# Fitting a minibinder to a basic, partly aromatic face of the ferric uptake regulator

This site posed a mixed chemical problem. Long, positively charged side chains, which are comfortable in water, lay beside a patch of prolines and tyrosines, and one small protein had to accommodate both kinds of surface. The target was the ferric uptake regulation protein from Alphaproteobacteria.

Target sequence: MTAQHNHQHCIEDALRKADDLCTARGVRFTSLRRRILEMVWQGHKAVKAYDLLDQLAEEGGSAKPPTVYRALEFLIAEGFVHKIESLNAYVGCPHPGRPHVSQFLICERCAGIEETNSTILDDAIEQAAAKVGFQVLGRTIELRGICSDCHAGVSA

Starting minibinder, 82 residues: MSERERDALERARAEAERIKEELGYDEVEFGAELPAELNEDVRAEGVDYEVQFRFTKGDKEFWYDFMFRDGEMTIRVYEWPR

Computed backbone of the complex, before any changes:
Amino acid sequence: MTAQHNHQHCIEDALRKADDLCTARGVRFTSLRRRILEMVWQGHKAVKAYDLLDQLAEEGGSAKPPTVYRALEFLIAEGFVHKIESLNAYVGCPHPGRPHVSQFLICERCAGIEETNSTILDDAIEQAAAKVGFQVLGRTIELRGICSDCHAGVSA
Amino acid sequence: MSERERDALERARAEAERIKEELGYDEVEFGAELPAELNEDVRAEGVDYEVQFRFTKGDKEFWYDFMFRDGEMTIRVYEWPR
Repeated sequence: MTAQHNHQHCIEDALRKADDLCTARGVRFTSLRRRILEMVWQGHKAVKAYDLLDQLAEEGGSAKPPTVYRALEFLIAEGFVHKIESLNAYVGCPHPGRPHVSQFLICERCAGIEETNSTILDDAIEQAAAKVGFQVLGRTIELRGICSDCHAGVSA
Repeated sequence: MSERERDALERARAEAERIKEELGYDEVEFGAELPAELNEDVRAEGVDYEVQFRFTKGDKEFWYDFMFRDGEMTIRVYEWPR
């Protein structure tokens, strides 16, 4: 009850932020884009595109795969959703108002995903690339491990 | 269906058949036709006509999305269910 109630508040907050940002940016936050963002946030873990399509079909729609992927592309481009490449799945972004290069920490025990912005890691990558004259134009950083909650639950 | 939409569909069908042969797909099937007034997302991106085809190769399927903006055709491909 309490945890589910808090999750609903997070969903409503994410939808409000997205609506405000779309209005400020002059882009359309269509009912489909809103519904897919809502479904991504309703998931406790990263969600797959086929689960989104199945849920839309259960709601009476006749959407096809491009419909779902196109909405996800919009949500990613606007910074509302992140694709987790190693999982081929999607999560909501809790901080959509700022451009950033993120690192994702994926817990192997609870499947939780944490987003971080470590400048130390970014600097190290650029230094290593510079030593061989490589210009970094993009990066994907996903780490698998054990989150603090799951780590704290491991007794000695 | 308008004459412009009929022409766009014929162009998309011709391109879909070419792609099937070039890339060795087993089958291509008409999937959906979504005029821009019926798909608010594509209208929001300036697309005035859209048609989707389902391609199969073995047990995999691929969805090709042909989108038209003032006569210019663009194509996006999505592997399904990945």

Every structure and binding effect here was computed, and none was measured.

In the starting model, the binder's second helix lay against target R28 and the stretch from T30 to R33. Its strands and C-terminal loop covered target K64, P65, P66, Y69, R70 and E73, reaching as far as Y50 and L53. Each design was made from the running best and compared with it.

## The C-terminal edge and the neighboring sheet

Design 1 was R76→A/R82→I. Binder R76, on strand 4, had formed a salt bridge with target E73, and the backbone of the terminal R82 had hydrogen-bonded to target Y69. Against the running best, this variant roughly tied on predicted affinity, so the starting sequence stayed. Neither new residue held a steady contact, which suggested that those edge interactions contributed little.

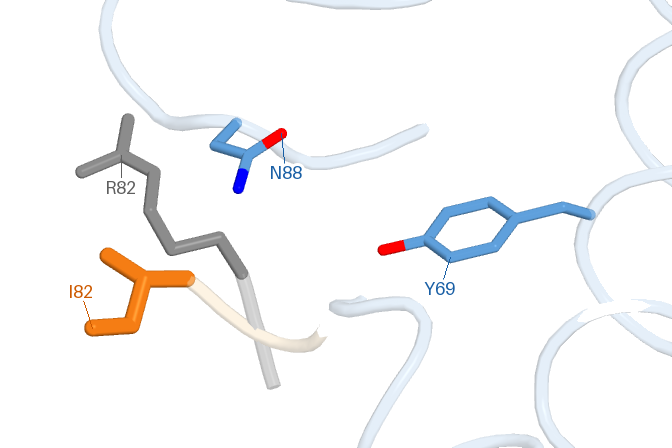
R82→I near target Y69 and N88, with the old side chain in gray, the new one in orange and target residues in blue. Here and below, any dashes link polar atoms that lie close in one sampled model; the text counts only contacts that most of the models share.

Design 2 was E45→D/P81→V. Binder E45, on helix 2, had paired with target R33, while loop residue P81 had grazed target Y50 and Y69. After these mutations, the binder was predicted to bind tighter, and both were carried forward. D45 kept the salt bridge, and V81 brushed target Y69 and N88. A shorter acid may lose less freedom on binding, though replacing the proline could equally have helped.

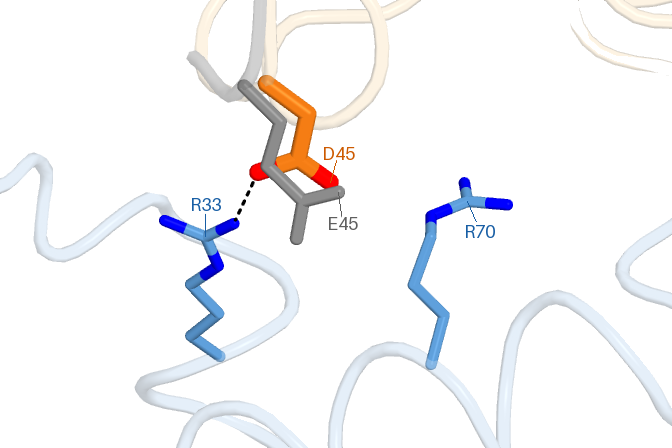
E45→D beside target R33 and R70.

Design 3 was Q52→Y/R82→I. Binder Q52, on strand 2, had rested on target P66 and hydrogen-bonded to T67, while R82 had skimmed target Y50. With this pair introduced, the prediction was looser binding. Y52 kept the glutamine's contacts and added target K64, and I82 settled against target Y50, but binder Y78 lost its hold on target E73. Since R82→I had been tolerated earlier, the bulky tyrosine was the likelier cause.

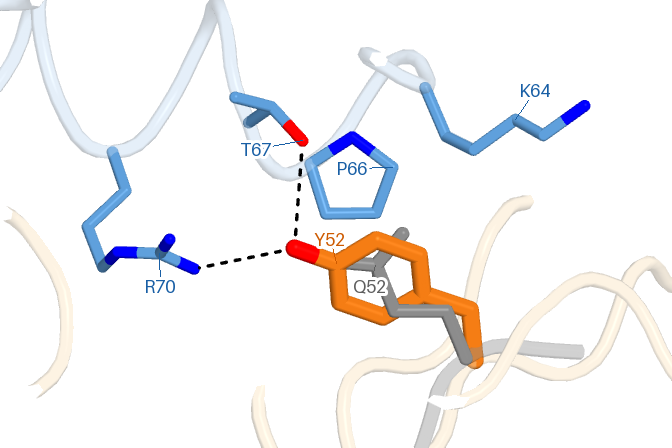
Q52→Y with target K64, P66, T67 and R70.

Design 4 was E50→Y/R82→F. Binder E50, on strand 2, had formed a salt bridge with target R70, and R82 had lightly touched target Y50. The pair amounted to a large downgrade to predicted binding. The new tyrosine found no steady partner, F82 only grazed target Y50, and binder Q52 lost its hydrogen bond to target T67. Taking an acid away from R70 was a plausible cause, although the phenylalanine could have shared the blame.

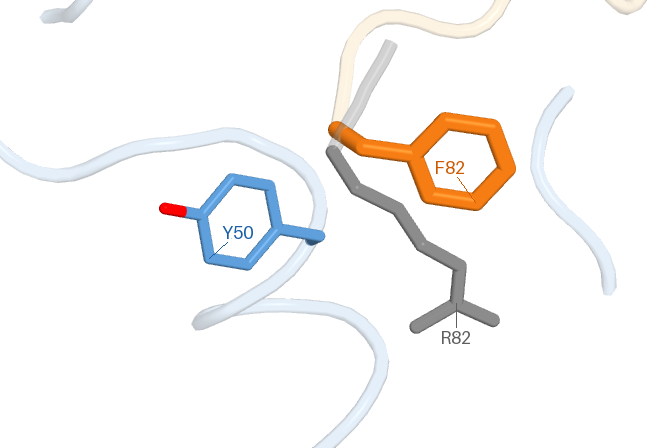
R82→F beside target Y50.

Design 5 was W63→F/Y78→W. Binder W63, on strand 3, had covered target K64, P65 and P66. Y78, on strand 4, had lain against target P66, Y69 and E73, hydrogen-bonding to the last. The binder bearing these mutations fell far short of the running best in predicted binding. F63 no longer reached target K64, while W78 gained target R70 but lost the hydrogen bond. Contacts made by binder D41 and Q52 shifted too, suggesting that the resized rings had disturbed the wider fit.

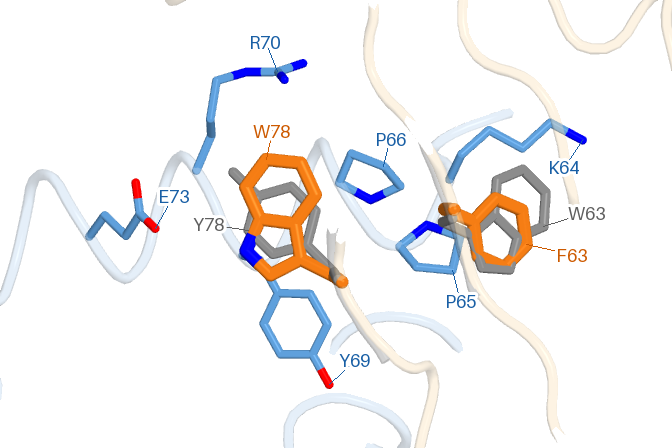
W63→F and Y78→W against target K64, P65, P66, Y69, R70 and E73.

## Helix 2 and the target's arginines

Design 6 was D45→A/V81→I. Binder D45 had paired with target R33, and V81 had brushed target Y69 and N88. Against the running best, this variant lost on predicted affinity. A45 made no lasting contact, I81 remained peripheral, and binder Y78 lost contact with target E73. Binder D41 picked up a salt bridge to R33, but that apparently did not make up for losing a polar side chain at 45.

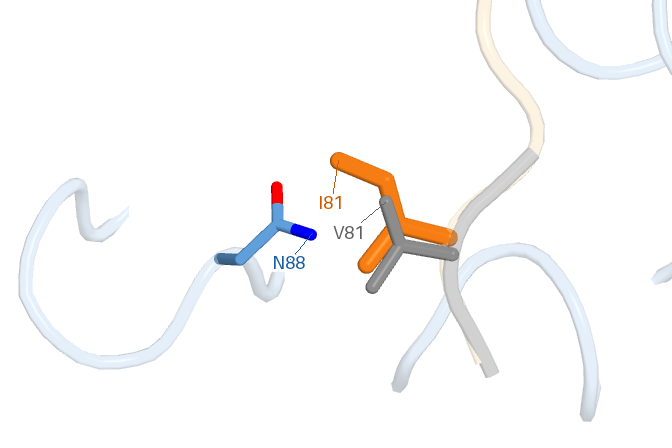
V81→I near target N88.

Design 7 was V42→A/V47→I. Binder V42, on helix 2, had only grazed target R70, and V47, in the following loop, had no steady target contact. After these mutations, the binder was expected to bind tighter, and it became the running best. Both new residues lightly touched R70, and binder D41 gained a salt bridge with target R33. Redistributing bulk may have let the helix seat better, but neither mutation was tested alone.

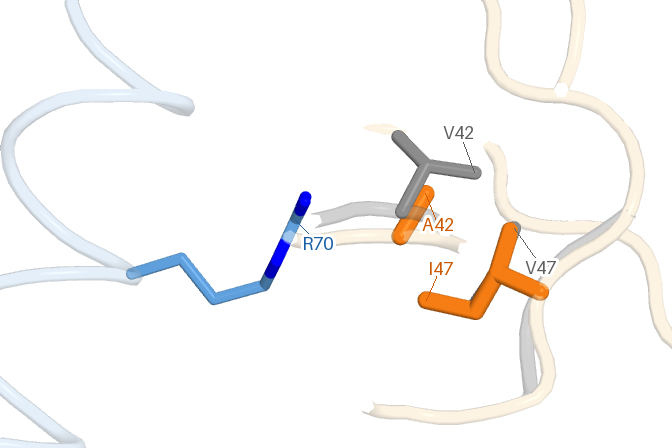
V42→A and V47→I around target R70.

Design 8 was D45→N/R76→T. By then, binder D45 bridged target R33 and R70, while R76 still paired with target E73. Introducing these mutations left modelled binding about steady. N45 lay against R70 without a salt bridge, and T76 had no steady partner. Binder D41 formed a salt bridge with R70 and binder I47 packed against it, which may have compensated for the missing charge.

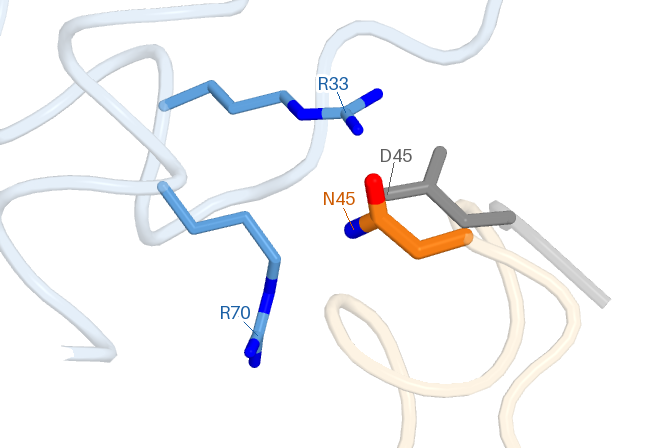
D45→N with target R33 and R70.

Design 9 was D41→W. This helix 2 aspartate had hydrogen-bonded to target T30, nestled against T30 and L32, and paired with R33. The mutation was a large downgrade to computed binding. W41 touched T30 and R33 but made neither polar interaction, and binder D45 lost its bridge to target R70. The position seemed to need a compact hydrogen-bond acceptor, which an indole could not supply.

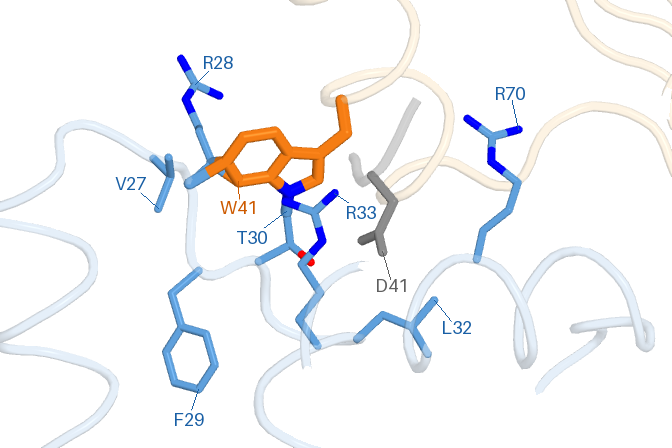
D41→W among target R28, T30, L32, R33 and R70.

Design 10 was A44→S/R76→A. Binder A44, on helix 2, had rested against target R28, and R76 had paired with target E73. The binder bearing both was predicted to perform like the running best. S44 kept the R28 contact and added a hydrogen bond to target R33, while A76 lost the bridge. Such polar interactions may gain little over those the same groups make with water.

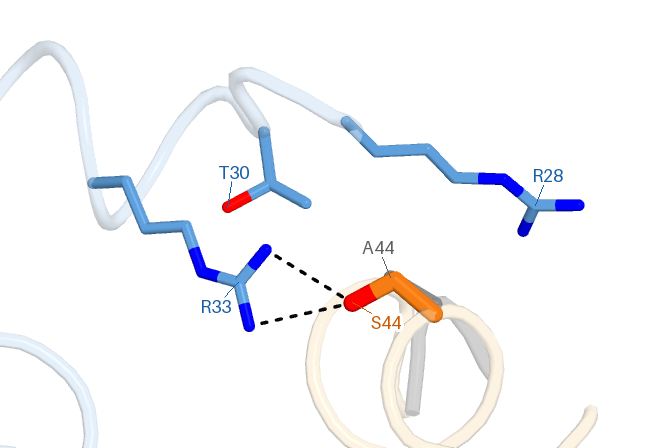
A44→S beside target R28, T30 and R33.

Design 11 was G31→Q/A42→E. Binder G31, on strand 1, had skimmed target K64, and A42 had skimmed target R70. Against the running best, this variant lost heavily on predicted affinity. Q31 still only grazed K64. E42 formed a salt bridge with R70, but binder Q52 and R76 lost their bonds to target T67 and E73, respectively. Another acid may have crowded an already well-served arginine, or the strand may have needed its glycine.

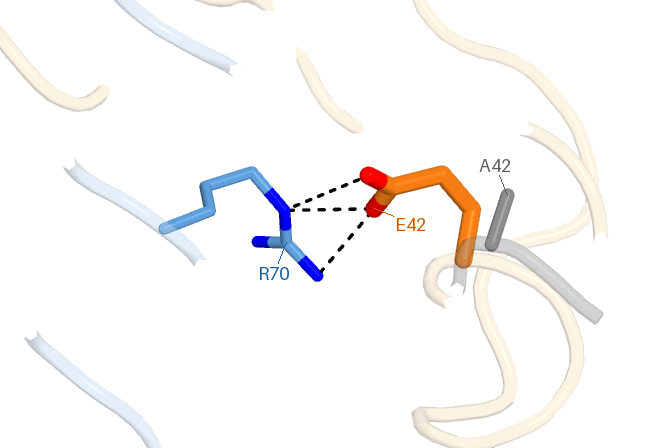
A42→E beside target R70.

Design 12 was G31→E/A44→E. Binder G31 had lain at the fringe of target K64, and A44 against target R28. After these mutations, the binder was predicted to bind more loosely. Each glutamate formed a salt bridge with its basic neighbor, while binder Y78 lost its packing against target E73. The new ion pairs perhaps failed to repay the cost of ordering flexible side chains or replacing glycine.

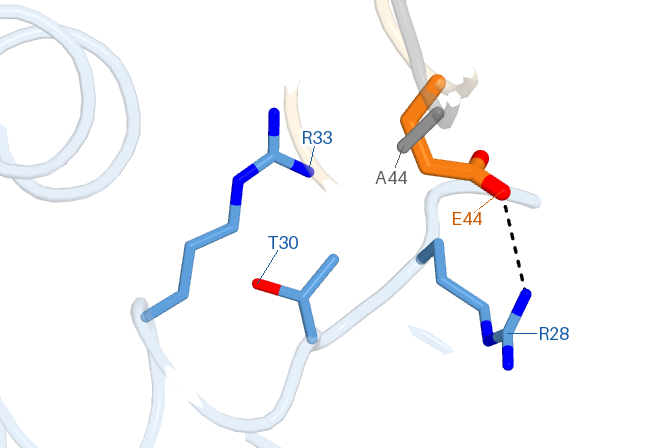
A44→E with target R28, T30 and R33.

## The sheet over the target's prolines, and its flanks

Design 13 was P35→S. Binder P35, on strand 1, had made no steady contact with the target. With serine introduced, the prediction was tighter binding, and the mutation was carried forward. S35 had no steady target contact either. Elsewhere, binder R82 gained a salt bridge with target D54, while D41 lost its bridge to target R33 and Y78 its packing on target E73. The contacts did not clearly explain the gain, though removing proline may have relaxed the strand.

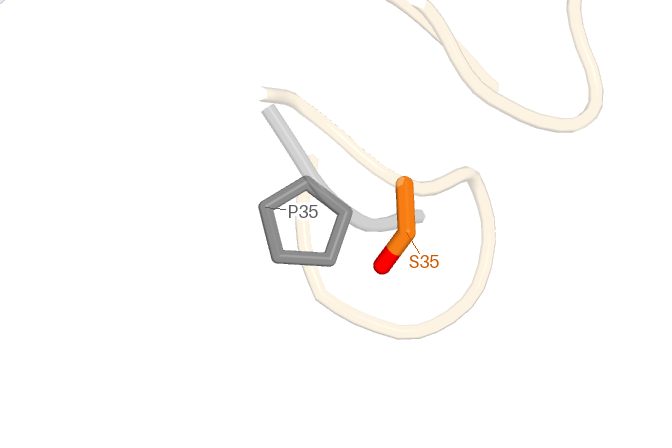
P35→S, with no target residue close enough to be drawn.

Design 14 was G31→Q/Q52→S. Binder G31 had grazed target K64, while Q52 had leaned on target P66 and hydrogen-bonded to T67. Together they were a large downgrade to expected binding. Q31 added no contact, and S52 scarcely reached P66 and lost the hydrogen bond. Serine was probably too short, but every design that replaced G31 had fared worse, so the blame could not be separated.

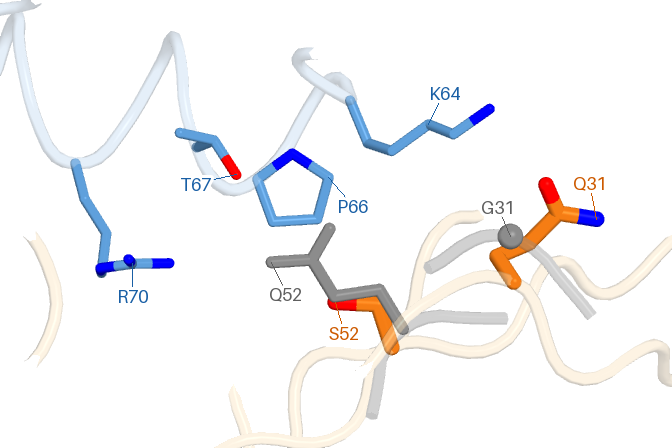
G31→Q and Q52→S with target K64, P66, T67 and R70.

Design 15 was T56→V/W80→L. Binder T56, on strand 2, had no steady target partner, whereas loop residue W80 had spread across target A49, Y50, L53, P65 and Y69. The binder bearing these mutations performed like the running best in the predictions. V56 stayed out of contact, L80 only brushed the patch, and binder R82 lost its bridge to target D54. The tryptophan's broad footprint apparently overstated its contribution, unless the valine compensated.

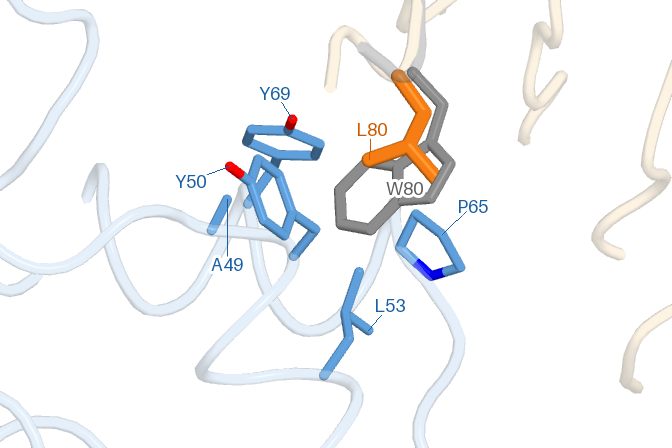
W80→L against target A49, Y50, L53, P65 and Y69.

Design 16 was R4→E/W80→L. Binder R4, on helix 1, had made no steady target contact, and W80 had covered the same hydrophobic patch. Against the running best, this variant about tied on modelled affinity. E4 found no partner, L80 packed against target L53, and the bridge to target D54 was again lost. A tie with a different companion mutation strengthened the inference that leucine sufficed at 80.

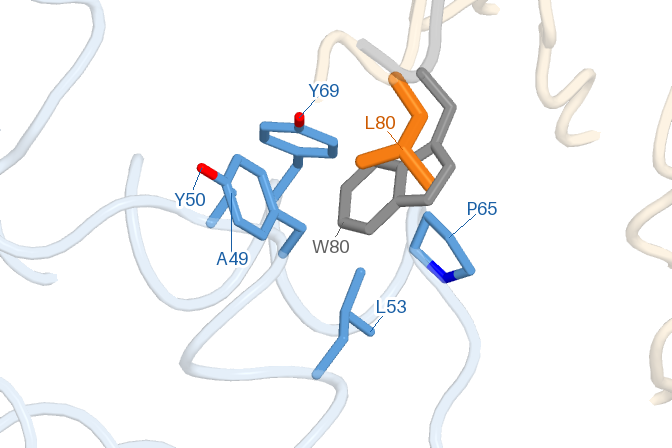
W80→L in design 16, with target A49, Y50, L53, P65 and Y69.

Design 17 was D41→H/W63→H. Binder D41 had engaged target T30 and L32, and W63 had covered target K64, P65 and P66. After these mutations, the binder was predicted to bind far more loosely. It could not be placed reliably on the target, so its new contacts were unknown. Weakening the grip of both helix and sheet was a reasonable guess at the cause.

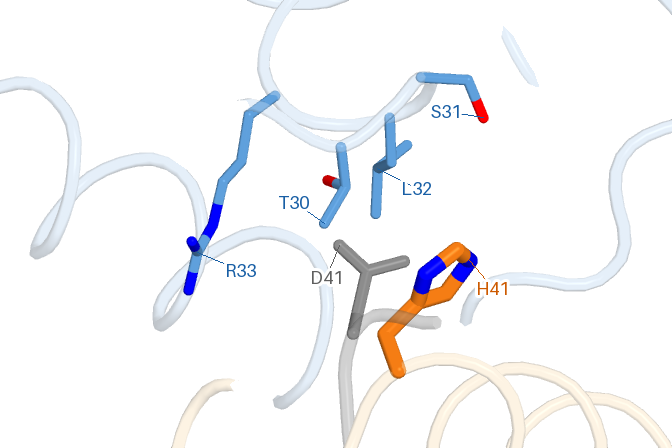
D41→H laid onto the earlier design's pose, with target T30, S31, L32 and R33.

Design 18 was A44→L/R82→F. Binder A44 had touched target R28, while R82 had lain against target Y50 and paired with D54. Introducing both gave much looser computed binding. L44 and F82 kept the packing contacts, but the D54 bridge vanished, as did the hydrogen bonding from binder E40 to target S31. Because designs 15 and 16 had tolerated losing that bridge, leucine displacing helix 2 was a plausible cause, though F82 was not cleared.

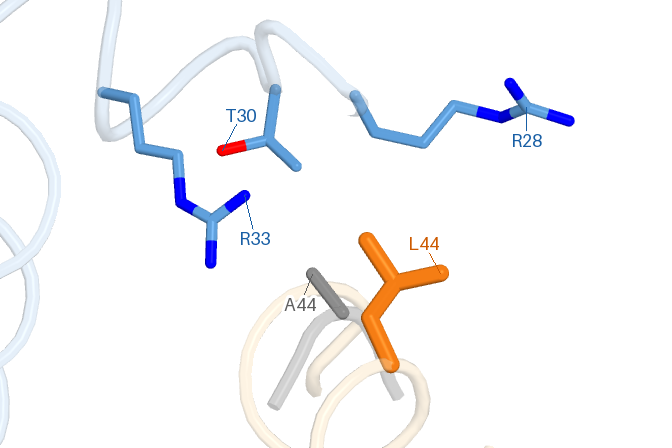
A44→L beside target R28, T30 and R33.

Design 19 was D65→Y. Binder D65, on strand 3, had sat against target P66 and formed a salt bridge with R70. The binder bearing tyrosine there was predicted to underperform the running best by a wide margin. Y65 touched both residues but could not pair with the charge. Binder Y78 slipped off target P66 and Q52 lost its bond to target T67, suggesting that added bulk compounded the loss of the acid.

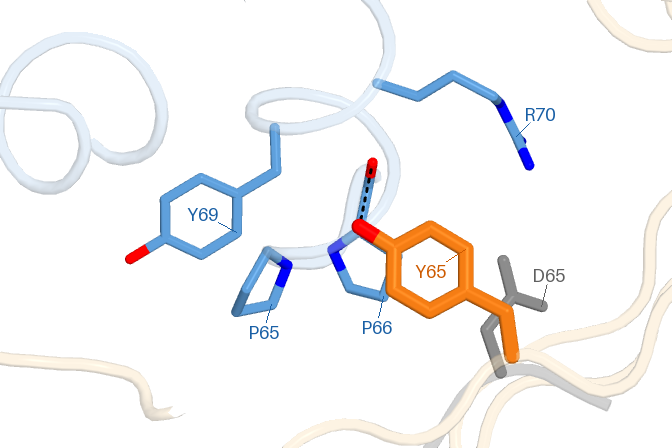
D65→Y with target P65, P66, Y69 and R70.

## The whole interface

The overall best was design 13, which carried P35→S/V42→A/E45→D/V47→I/P81→V. Its predicted binding was far better than that of the start, and its interface was modelled with confidence.

Final sequence: MSERERDALERARAEAERIKEELGYDEVEFGAELSAELNEDARADGIDYEVQFRFTKGDKEFWYDFMFRDGEMTIRVYEWVR

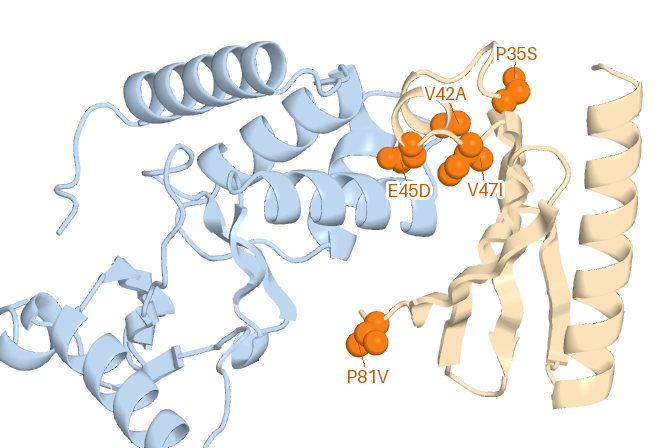
The final complex, with the target in pale blue, the binder in pale orange and side chains that differ from the start as orange spheres.

The predictions favored acids facing the target's arginines: binder E50 and D65 at target R70, D45 between target R33 and R70, and E40 at target R28 and S31. They also favored a compact D41 against target T30, Q52 reaching target T67, and the rings of W63 and Y78 around target P66. The evidence was cleanest for D41 and D65, where single aromatic replacements sharply reduced predicted binding. Most other positions were judged from paired mutations, and E40 from its contacts alone.

The predicted gains came from modest changes around that core: a shorter acid at 45 with valine at 81, alanine at 42 with isoleucine at 47, and serine for proline at 35. Binder R76 appeared dispensable, leucine could stand in for W80, and asparagine was tolerated at 45.

For this target, the predictions favored keeping binder positions 31, 42 and 44 small and preserving the ring sizes at 63 and 78. They argued against replacing the central polar residues with aromatics, and against adding glutamates simply because a positive charge lay within reach.